# Substitutions in a minibinder against a Clostridium LuxR family regulator

Target sequence: MDGTSKKQIIKEYKQREIEMGIIRIYNTITGYCFVDISNNLYKPFEGIKFQLELGRFKSKQLQKDWNIYGQEPFKFDVVEKLKIDEDATNKQDKDDLEELLQLWISSQGENLKLYD

Starting binder sequence: RWAAREGYGTVTIWYADENGIYYEVTIDLDEDEVTVTVDPDAPEPTVTVTEEVVGNTLTITVEVNDYAFIVDIVPQTLRPRVQRKGSDEDLPN

Computed backbone of the complex, before any changes:
Amino acid sequence: MDGTSKKQIIKEYKQREIEMGIIRIYNTITGYCFVDISNNLYKPFEGIKFQLELGRFKSKQLQKDWNIYGQEPFKFDVVEKLKIDEDATNKQDKDDLEELLQLWISSQGENLKLYD
Amino acid sequence: RWAAREGYGTVTIWYADENGIYYEVTIDLDEDEVTVTVDPDAPEPTVTVTEEVVGNTLTITVEVNDYAFIVDIVPQTLRPRVQRKGSDEDLPN
């Protein structure tokens, strides 16, 4: 009932083991990939697949290819992981993930083809 | 049908009803905020948020129009679900 009980439940939930990192959706036909940060690597593609199936995903180029080829030629993986720091703020985690994403992109060289 | 994604301190639930109306509900546990987005051509949604603690379970219910977007949080676990408002039955995932 009190605010302390709510805060304690949320605190204990957030102490559970979580991985963060960089996710990738790779089109094996065209070689294009979509990459993004993820603050939770547990089932990180469920929302994306839902949006793609409904035609509502934010990347219009990926959406077009999804409509043309269907799901089968796409590979879904995690390309980088970030160690959780319990003392970090949500903003710090986002900043670290954005930096990790840029490092990963730089490491891939000139052959990387990115969806918008 | 619906889907959900747990972030660190946030949860988002997506639902598309039988008429193709699309709902997105985000609950930010850190900021204690709820964000609701419905298709841009739809009327402004009616939104009610309730919270209840029973034992070790926090239940947050976001009612949007005819639907309830529900999150049960126990230590270590979060369980999202969607119901038609006033129903005890979960809609299929």

The target was a LuxR family transcriptional regulator from Clostridium. The 93-residue binder covered one target helix bearing Lys6, Ile9, Ile10, Tyr13 and Lys14, another bearing Phe50 and Leu54, and nearby residues including Arg16, Asn40 and Asn90. All structures and binding effects described here were computed, and none was measured.

Round 1. For the E51Q+L58V variant, predicted binding was worse than for the starting design, which remained the incumbent. Binder Glu51 had formed a salt bridge with target Lys6, while binder Leu58 lay against target Lys6, Ile9 and Ile10. The variant could not be placed reliably on the target, so its contacts were unknown, and neither substitution could be blamed alone.

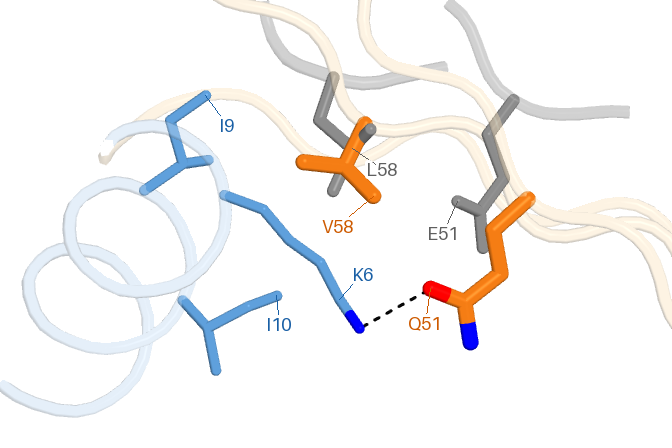
E51Q+L58V is shown with old side chains in gray, new ones in orange, and target Lys6, Ile9 and Ile10 in blue. Only one of the repeated predictions is pictured each time, with dashes for its possible hydrogen bonds; the text counts only contacts that most of the models share.

Round 2. Our model estimated that R5Q boosted binding greatly. On the binder's first strand, Arg5 had hydrogen-bonded to target Ser38 and Asn39; glutamine instead bonded to the backbone of target Tyr42 and rested against Pro44. Binder Gly7 also gained a backbone hydrogen bond to target Asn40. A shorter, neutral side chain may have let the strand settle more comfortably. R5Q was carried forward.

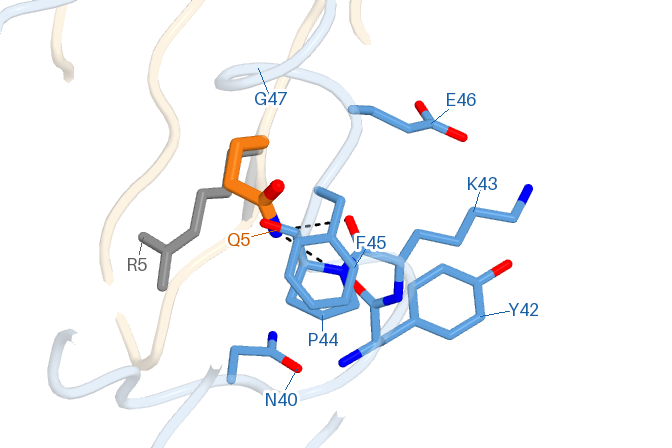
R5Q is shown with target Asn40, Tyr42, Pro44 and their neighbours.

Round 3. Predicted binding after E51V was weaker, and the incumbent stayed. On the binder's fifth strand, glutamate had both lain against target Lys6 and paired with its charge. Valine hardly reached that lysine, suggesting that it was too short to replace either interaction.

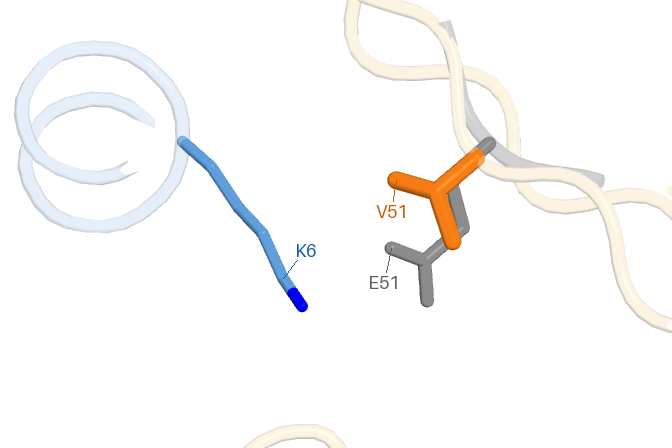
E51V is shown with target Lys6.

Round 4. Following P75G, the binder was expected to hold the target more tightly. This binder loop position only grazed the target, near Glu12, with either residue. Elsewhere, binder Gly7 and Tyr8 gained backbone hydrogen bonds to target Arg16, so exchanging rigid proline for flexible glycine may have helped indirectly. P75G joined the incumbent.

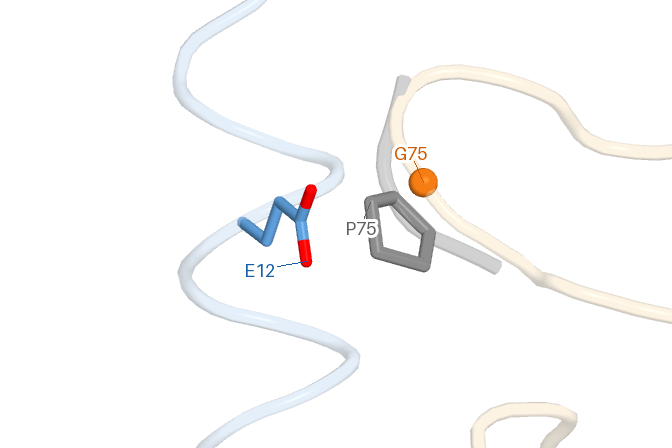
P75G is shown with target Glu12.

Round 5. Here E6M was examined, and modelled binding was diminished by it. Glu6, on the binder's first strand, had a hydrogen bond to target Tyr13 and a salt bridge to target Arg16. Methionine kept only the backbone bond to target Asn40, so the missing carboxylate probably explained the loss. Glutamate was retained.

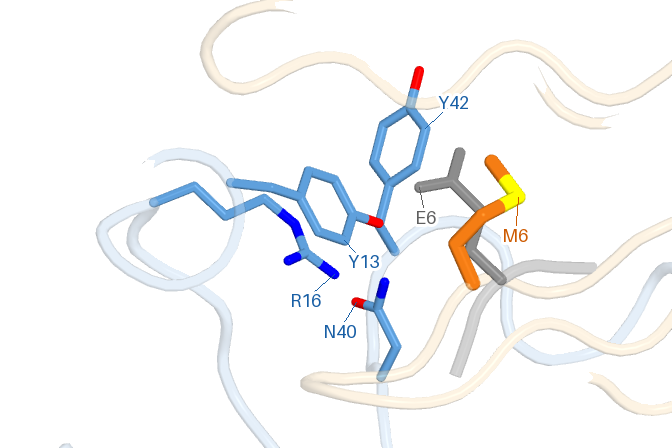
E6M is shown with target Tyr13, Arg16, Asn40 and Tyr42.

Round 6. For the Y8R+Y22F variant, predicted binding was better, and both substitutions were kept. In a binder loop, Arg8 preserved tyrosine's contacts with target Ile18 and Met20, adding a salt bridge to target Asp93 and hydrogen bonds to the target backbone at Lys14, Glu86 and Ala88. On the binder's third strand, Phe22 gave up a hydrogen bond to target Gln51 but gained contact with Phe50, a natural partner for a nonpolar ring. Either change could have supplied the benefit.

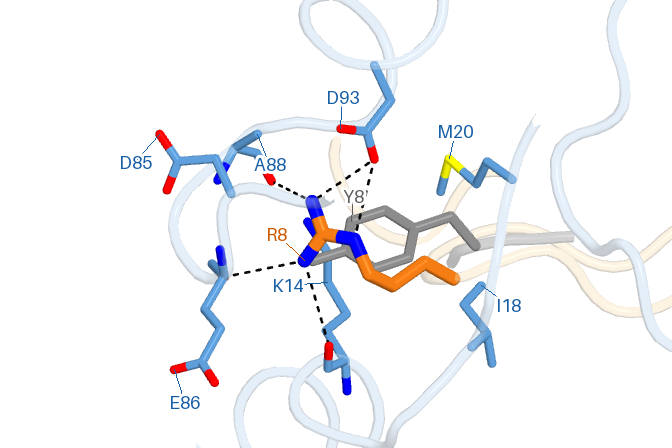
Y8R is shown with target residues including Lys14, Ile18, Met20 and Asp93.

Round 7. Our model estimated that A16R diminished binding, so it was dropped. Both side chains touched target Leu54 from the binder's second strand, but with arginine there, binder Arg1 and Phe22 lost contact with target Phe50, and binder Gly20 lost its backbone bond to target Arg56. The bulky, charged residue probably disturbed this largely hydrophobic patch.

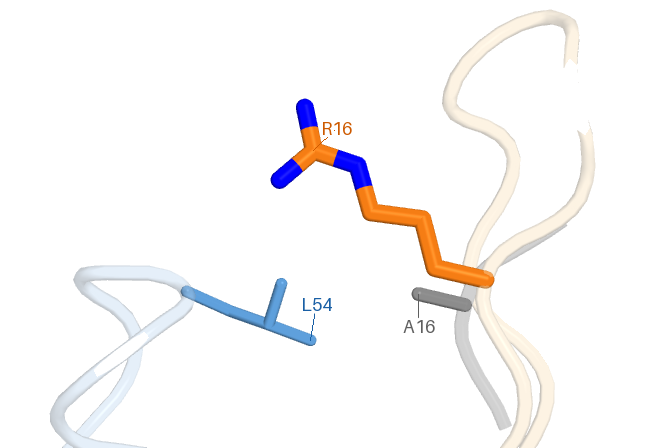
A16R is shown with target Leu54.

Round 8. Computed binding after A3L+E6Q+L29D was weaker, leaving the incumbent in place. Binder Leu3 added contact with target Glu46, but binder Gln6 lacked the salt bridge to target Arg16, and binder Asp29 kept target Ile10 while losing Tyr13. Removing a charge pair and putting a carboxylate against a nonpolar surface were both plausible costs, though they were not separated.

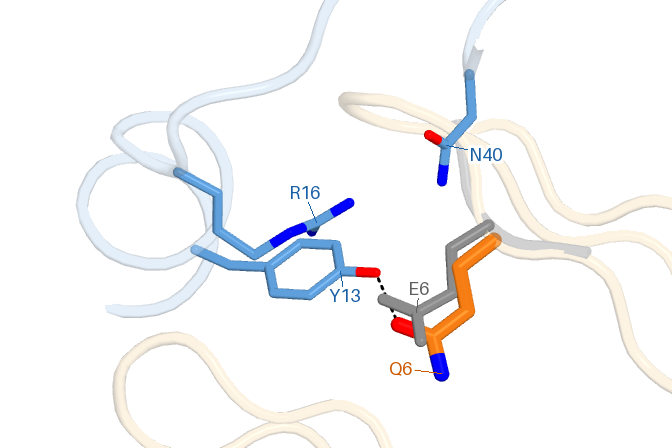
E6Q is shown with target Tyr13, Arg16 and Asn40.

Round 9. Following R8L+G9D, the binder was predicted to bind about as tightly as the incumbent, which was kept. Binder Leu8 lost the salt bridge to target Asp93 and arginine's side-chain hydrogen bonds, yet still touched target Ile18 and held its backbone bond to Arg16. Binder Asp9 lost glycine's backbone bond to target Asn90. Arginine's polar network therefore seemed to matter less than its appearance suggested.

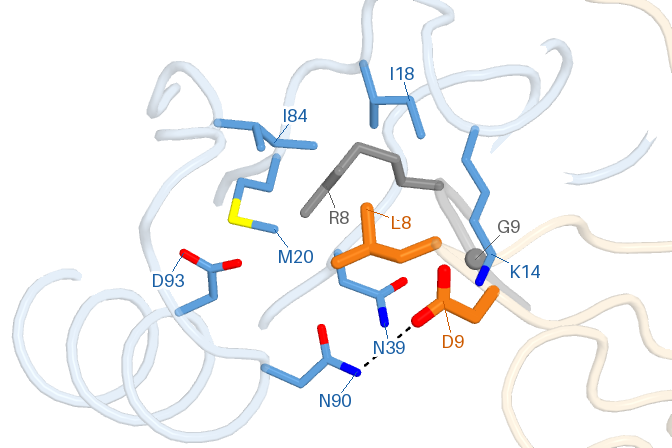
R8L+G9D is shown with target residues including Ile18, Asn90 and Asp93.

Round 10. Here L78I was examined, and predicted binding was essentially unaffected. Both isomers lay against target Tyr13 from the binder's eighth strand, apparently serving equally well. Binder Glu6 lost its bonds to target Tyr13 and Arg16, and the contacts did not explain why that carried no penalty. Leucine stayed.

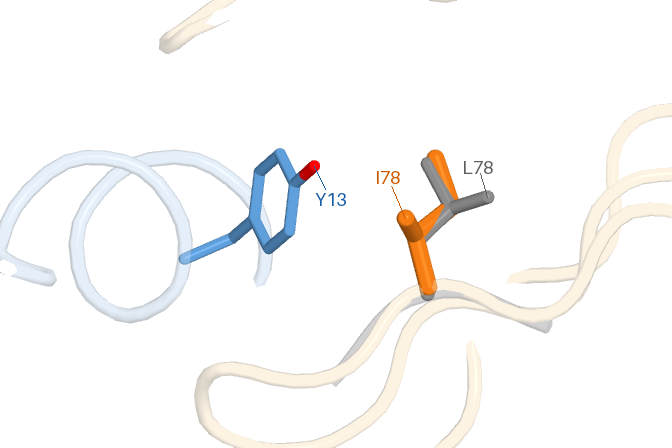
L78I is shown with target Tyr13.

Round 11. For the G9T+L29H+E51D variant, modelled binding was worse, and the incumbent stood. Binder Thr9 lost the backbone bond to target Asn90, and binder His29 kept target Tyr13 but lost Ile10. Binder Asp51 preserved the salt bridge to target Lys6. Poorer hydrophobic coverage by histidine was one possible cause, although no substitution was isolated.

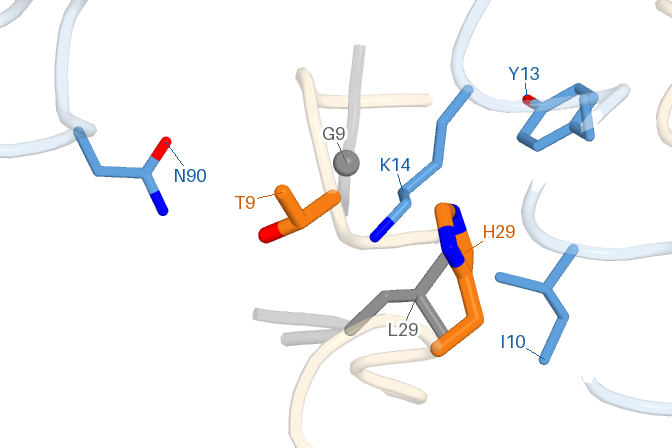
G9T+L29H is shown with target Ile10, Tyr13, Lys14 and Asn90.

Round 12. Our model estimated that R1S+G9N did not appreciably change binding, and neither was adopted in this round. Serine at the binder's first position gave up a salt bridge to target Glu53 and most contact with Phe50. Binder Asn9 traded the backbone bond to target Asn90 for a hydrogen bond to target Arg16 and contact with Lys14. These changes may have been minor or may have cancelled.

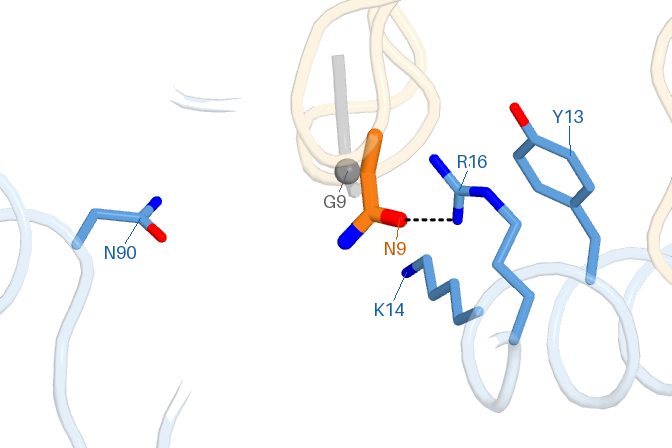
G9N is shown with target Tyr13, Lys14, Arg16 and Asn90.

Round 13. Predicted binding after R1S+Y15F+E51Y was stronger, and all three entered the incumbent. Binder Ser1 and Phe15 only brushed target Phe50. Binder Tyr51 lay against target Lys6 without the former salt bridge, and binder Asn56 gained a hydrogen bond to target Thr4. An aromatic ring can cover lysine's hydrocarbon stem, which might explain the contrast with valine, but the gain belonged to the three substitutions together.

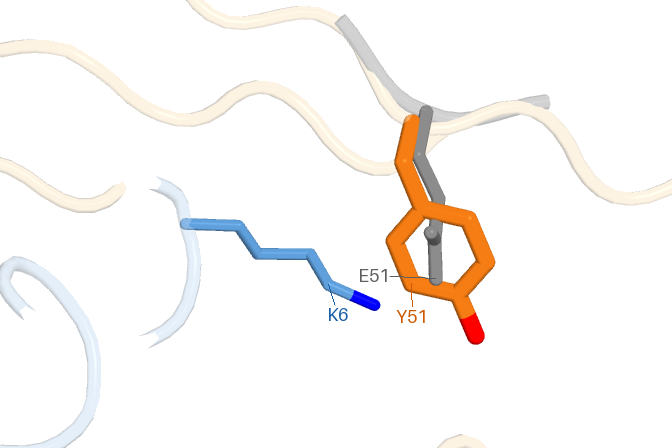
E51Y is shown with target Lys6.

Round 14. Following D30A, the binder was expected to hold the target less tightly. Asp30, in a binder loop, had formed a salt bridge with target Lys14 and a hydrogen bond to the backbone of target Asn90. Alanine could make neither and scarcely reached those residues, the likely reason for the decline. Aspartate was retained.

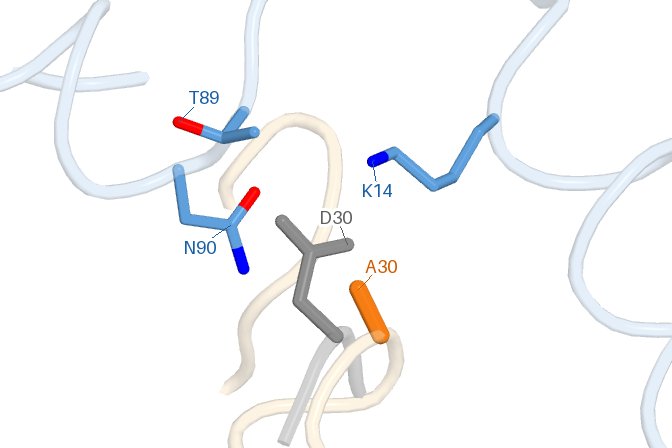
D30A is shown with target Lys14, Thr89 and Asn90.

Round 15. Here G9Y was examined, and computed binding was sharply diminished by it. Tyrosine pressed against target Lys14 and Asn90 but lost glycine's backbone bond to the latter, while binder Arg8 lost contact with target Lys14. The asparagine variant had tolerated similar losses, so the ring's bulk in this binder loop was the more likely problem. Glycine stayed.

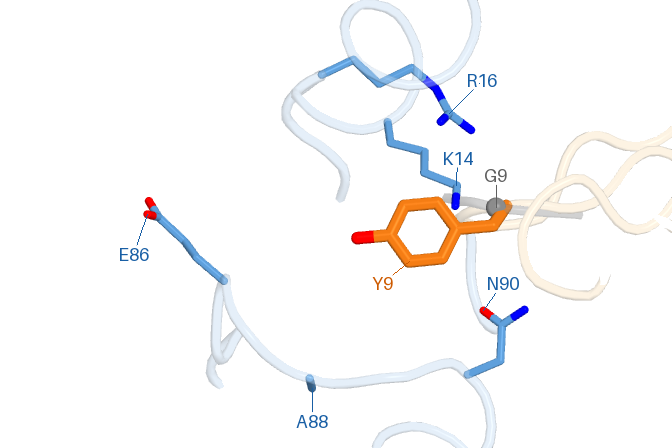
G9Y is shown with target residues including Lys14, Arg16 and Asn90.

Round 16. For the E6D+F22S variant, predicted binding was worse, and the pair was dropped. Binder Asp6 kept glutamate's bonds to target Tyr13, Arg16 and Asn40. Binder Ser22, however, lost target Phe50 and only skimmed Leu54 and Arg56. That pointed toward the missing ring, without excluding a cost from the shorter acid.

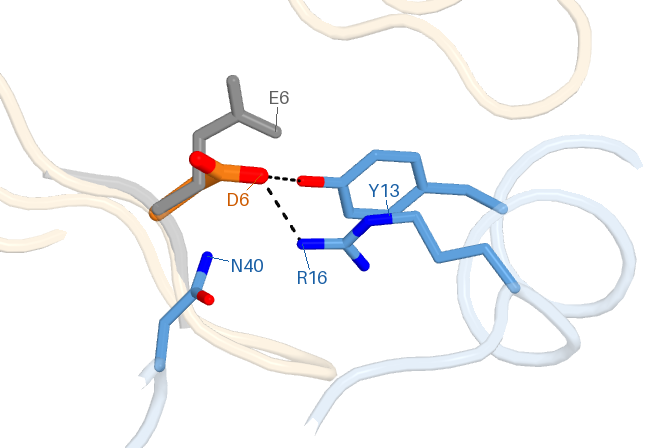
E6D is shown with target Tyr13, Arg16 and Asn40.

Round 17. Our model estimated that R8E left binding about the same, so arginine remained. Binder Glu8 kept the backbone bond to target Arg16 and contact with Ile18 and Met20, but faced target Asp93 with a like charge. Tolerance of this reversal suggested that packing and backbone bonding mattered more here than charge.

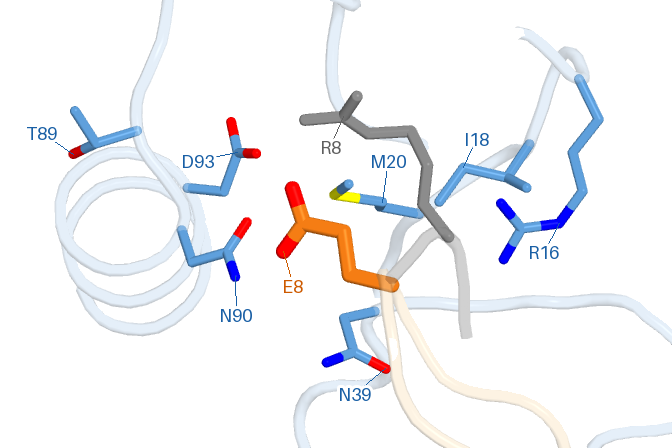
R8E is shown with target residues including Arg16, Ile18, Met20 and Asp93.

Round 18. Modelled binding after F22L+D30Y+V53R was far weaker, and the incumbent held. Binder Leu22 lost target Phe50, and binder Tyr30 lost the salt bridge to target Lys14. On the binder's fifth strand, Arg53 left target Lys6 while gaining a salt bridge to Asp2 and a hydrogen bond to the backbone of Thr4. The new polar contacts apparently could not offset the combined losses.

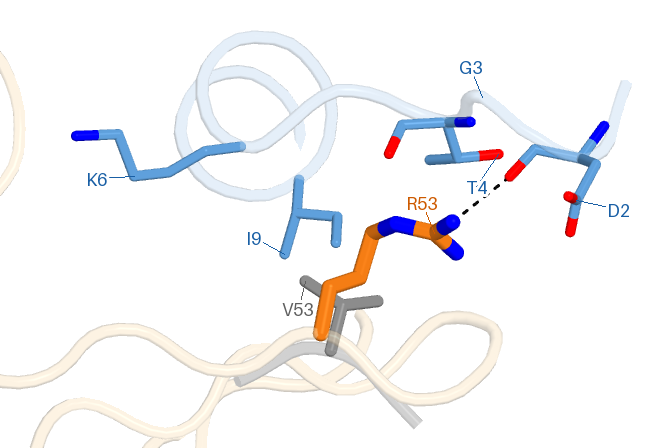
V53R is shown with target residues including Asp2, Thr4, Lys6 and Ile9.

Round 19. Following I73T, the binder was predicted to bind much less tightly. Isoleucine on the binder's seventh strand had nestled against target Ile9 and Tyr13, whereas threonine offered only a hydrogen bond to that tyrosine. This was probably a poor exchange for burying the helix's nonpolar face. Isoleucine was kept.

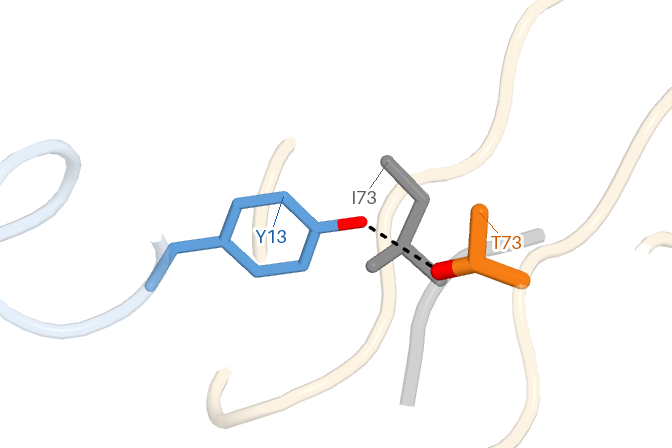
I73T is shown with target Tyr13, with the old binder overlaid on the new pose.

The best design overall came from round 13 and carried R1S+R5Q+Y8R+Y15F+Y22F+E51Y+P75G. Its predicted binding was far better than that of the start, and its interface was modelled with confidence.

Final binder sequence: SWAAQEGRGTVTIWFADENGIFYEVTIDLDEDEVTVTVDPDAPEPTVTVTYEVVGNTLTITVEVNDYAFIVDIVGQTLRPRVQRKGSDEDLPN

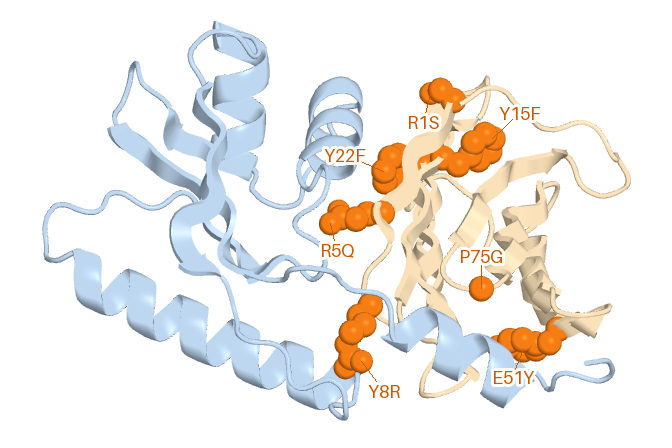
The final complex is shown with the target in pale blue, the binder in pale orange, and side chains that differ from the start as orange spheres.

The predictions favored hydrophobic coverage of two target helices. Binder Ile73, together with Leu29, Val53, Leu58 and Leu78, covered the face formed by target Ile9, Ile10 and Tyr13. Binder Trp14 and an aromatic residue at position 22 covered the patch around target Phe50 and Leu54. Around these, the predictions favored acids at binder positions 6 and 30, paired with target Arg16 and Lys14 respectively, and a side chain at binder position 51 able to reach target Lys6. Glutamine at binder position 5 and glycine at 75 each improved predicted binding alone, while position 8 accepted either charge.

The clearest binder changes to avoid, by these predictions, were a small polar residue at 73, a bulky ring at 9, arginine at 16, valine at 51 and removal of either acid. Polar residues at 29 and loss of the ring at 22 also looked unfavorable, though they were tested only alongside other substitutions.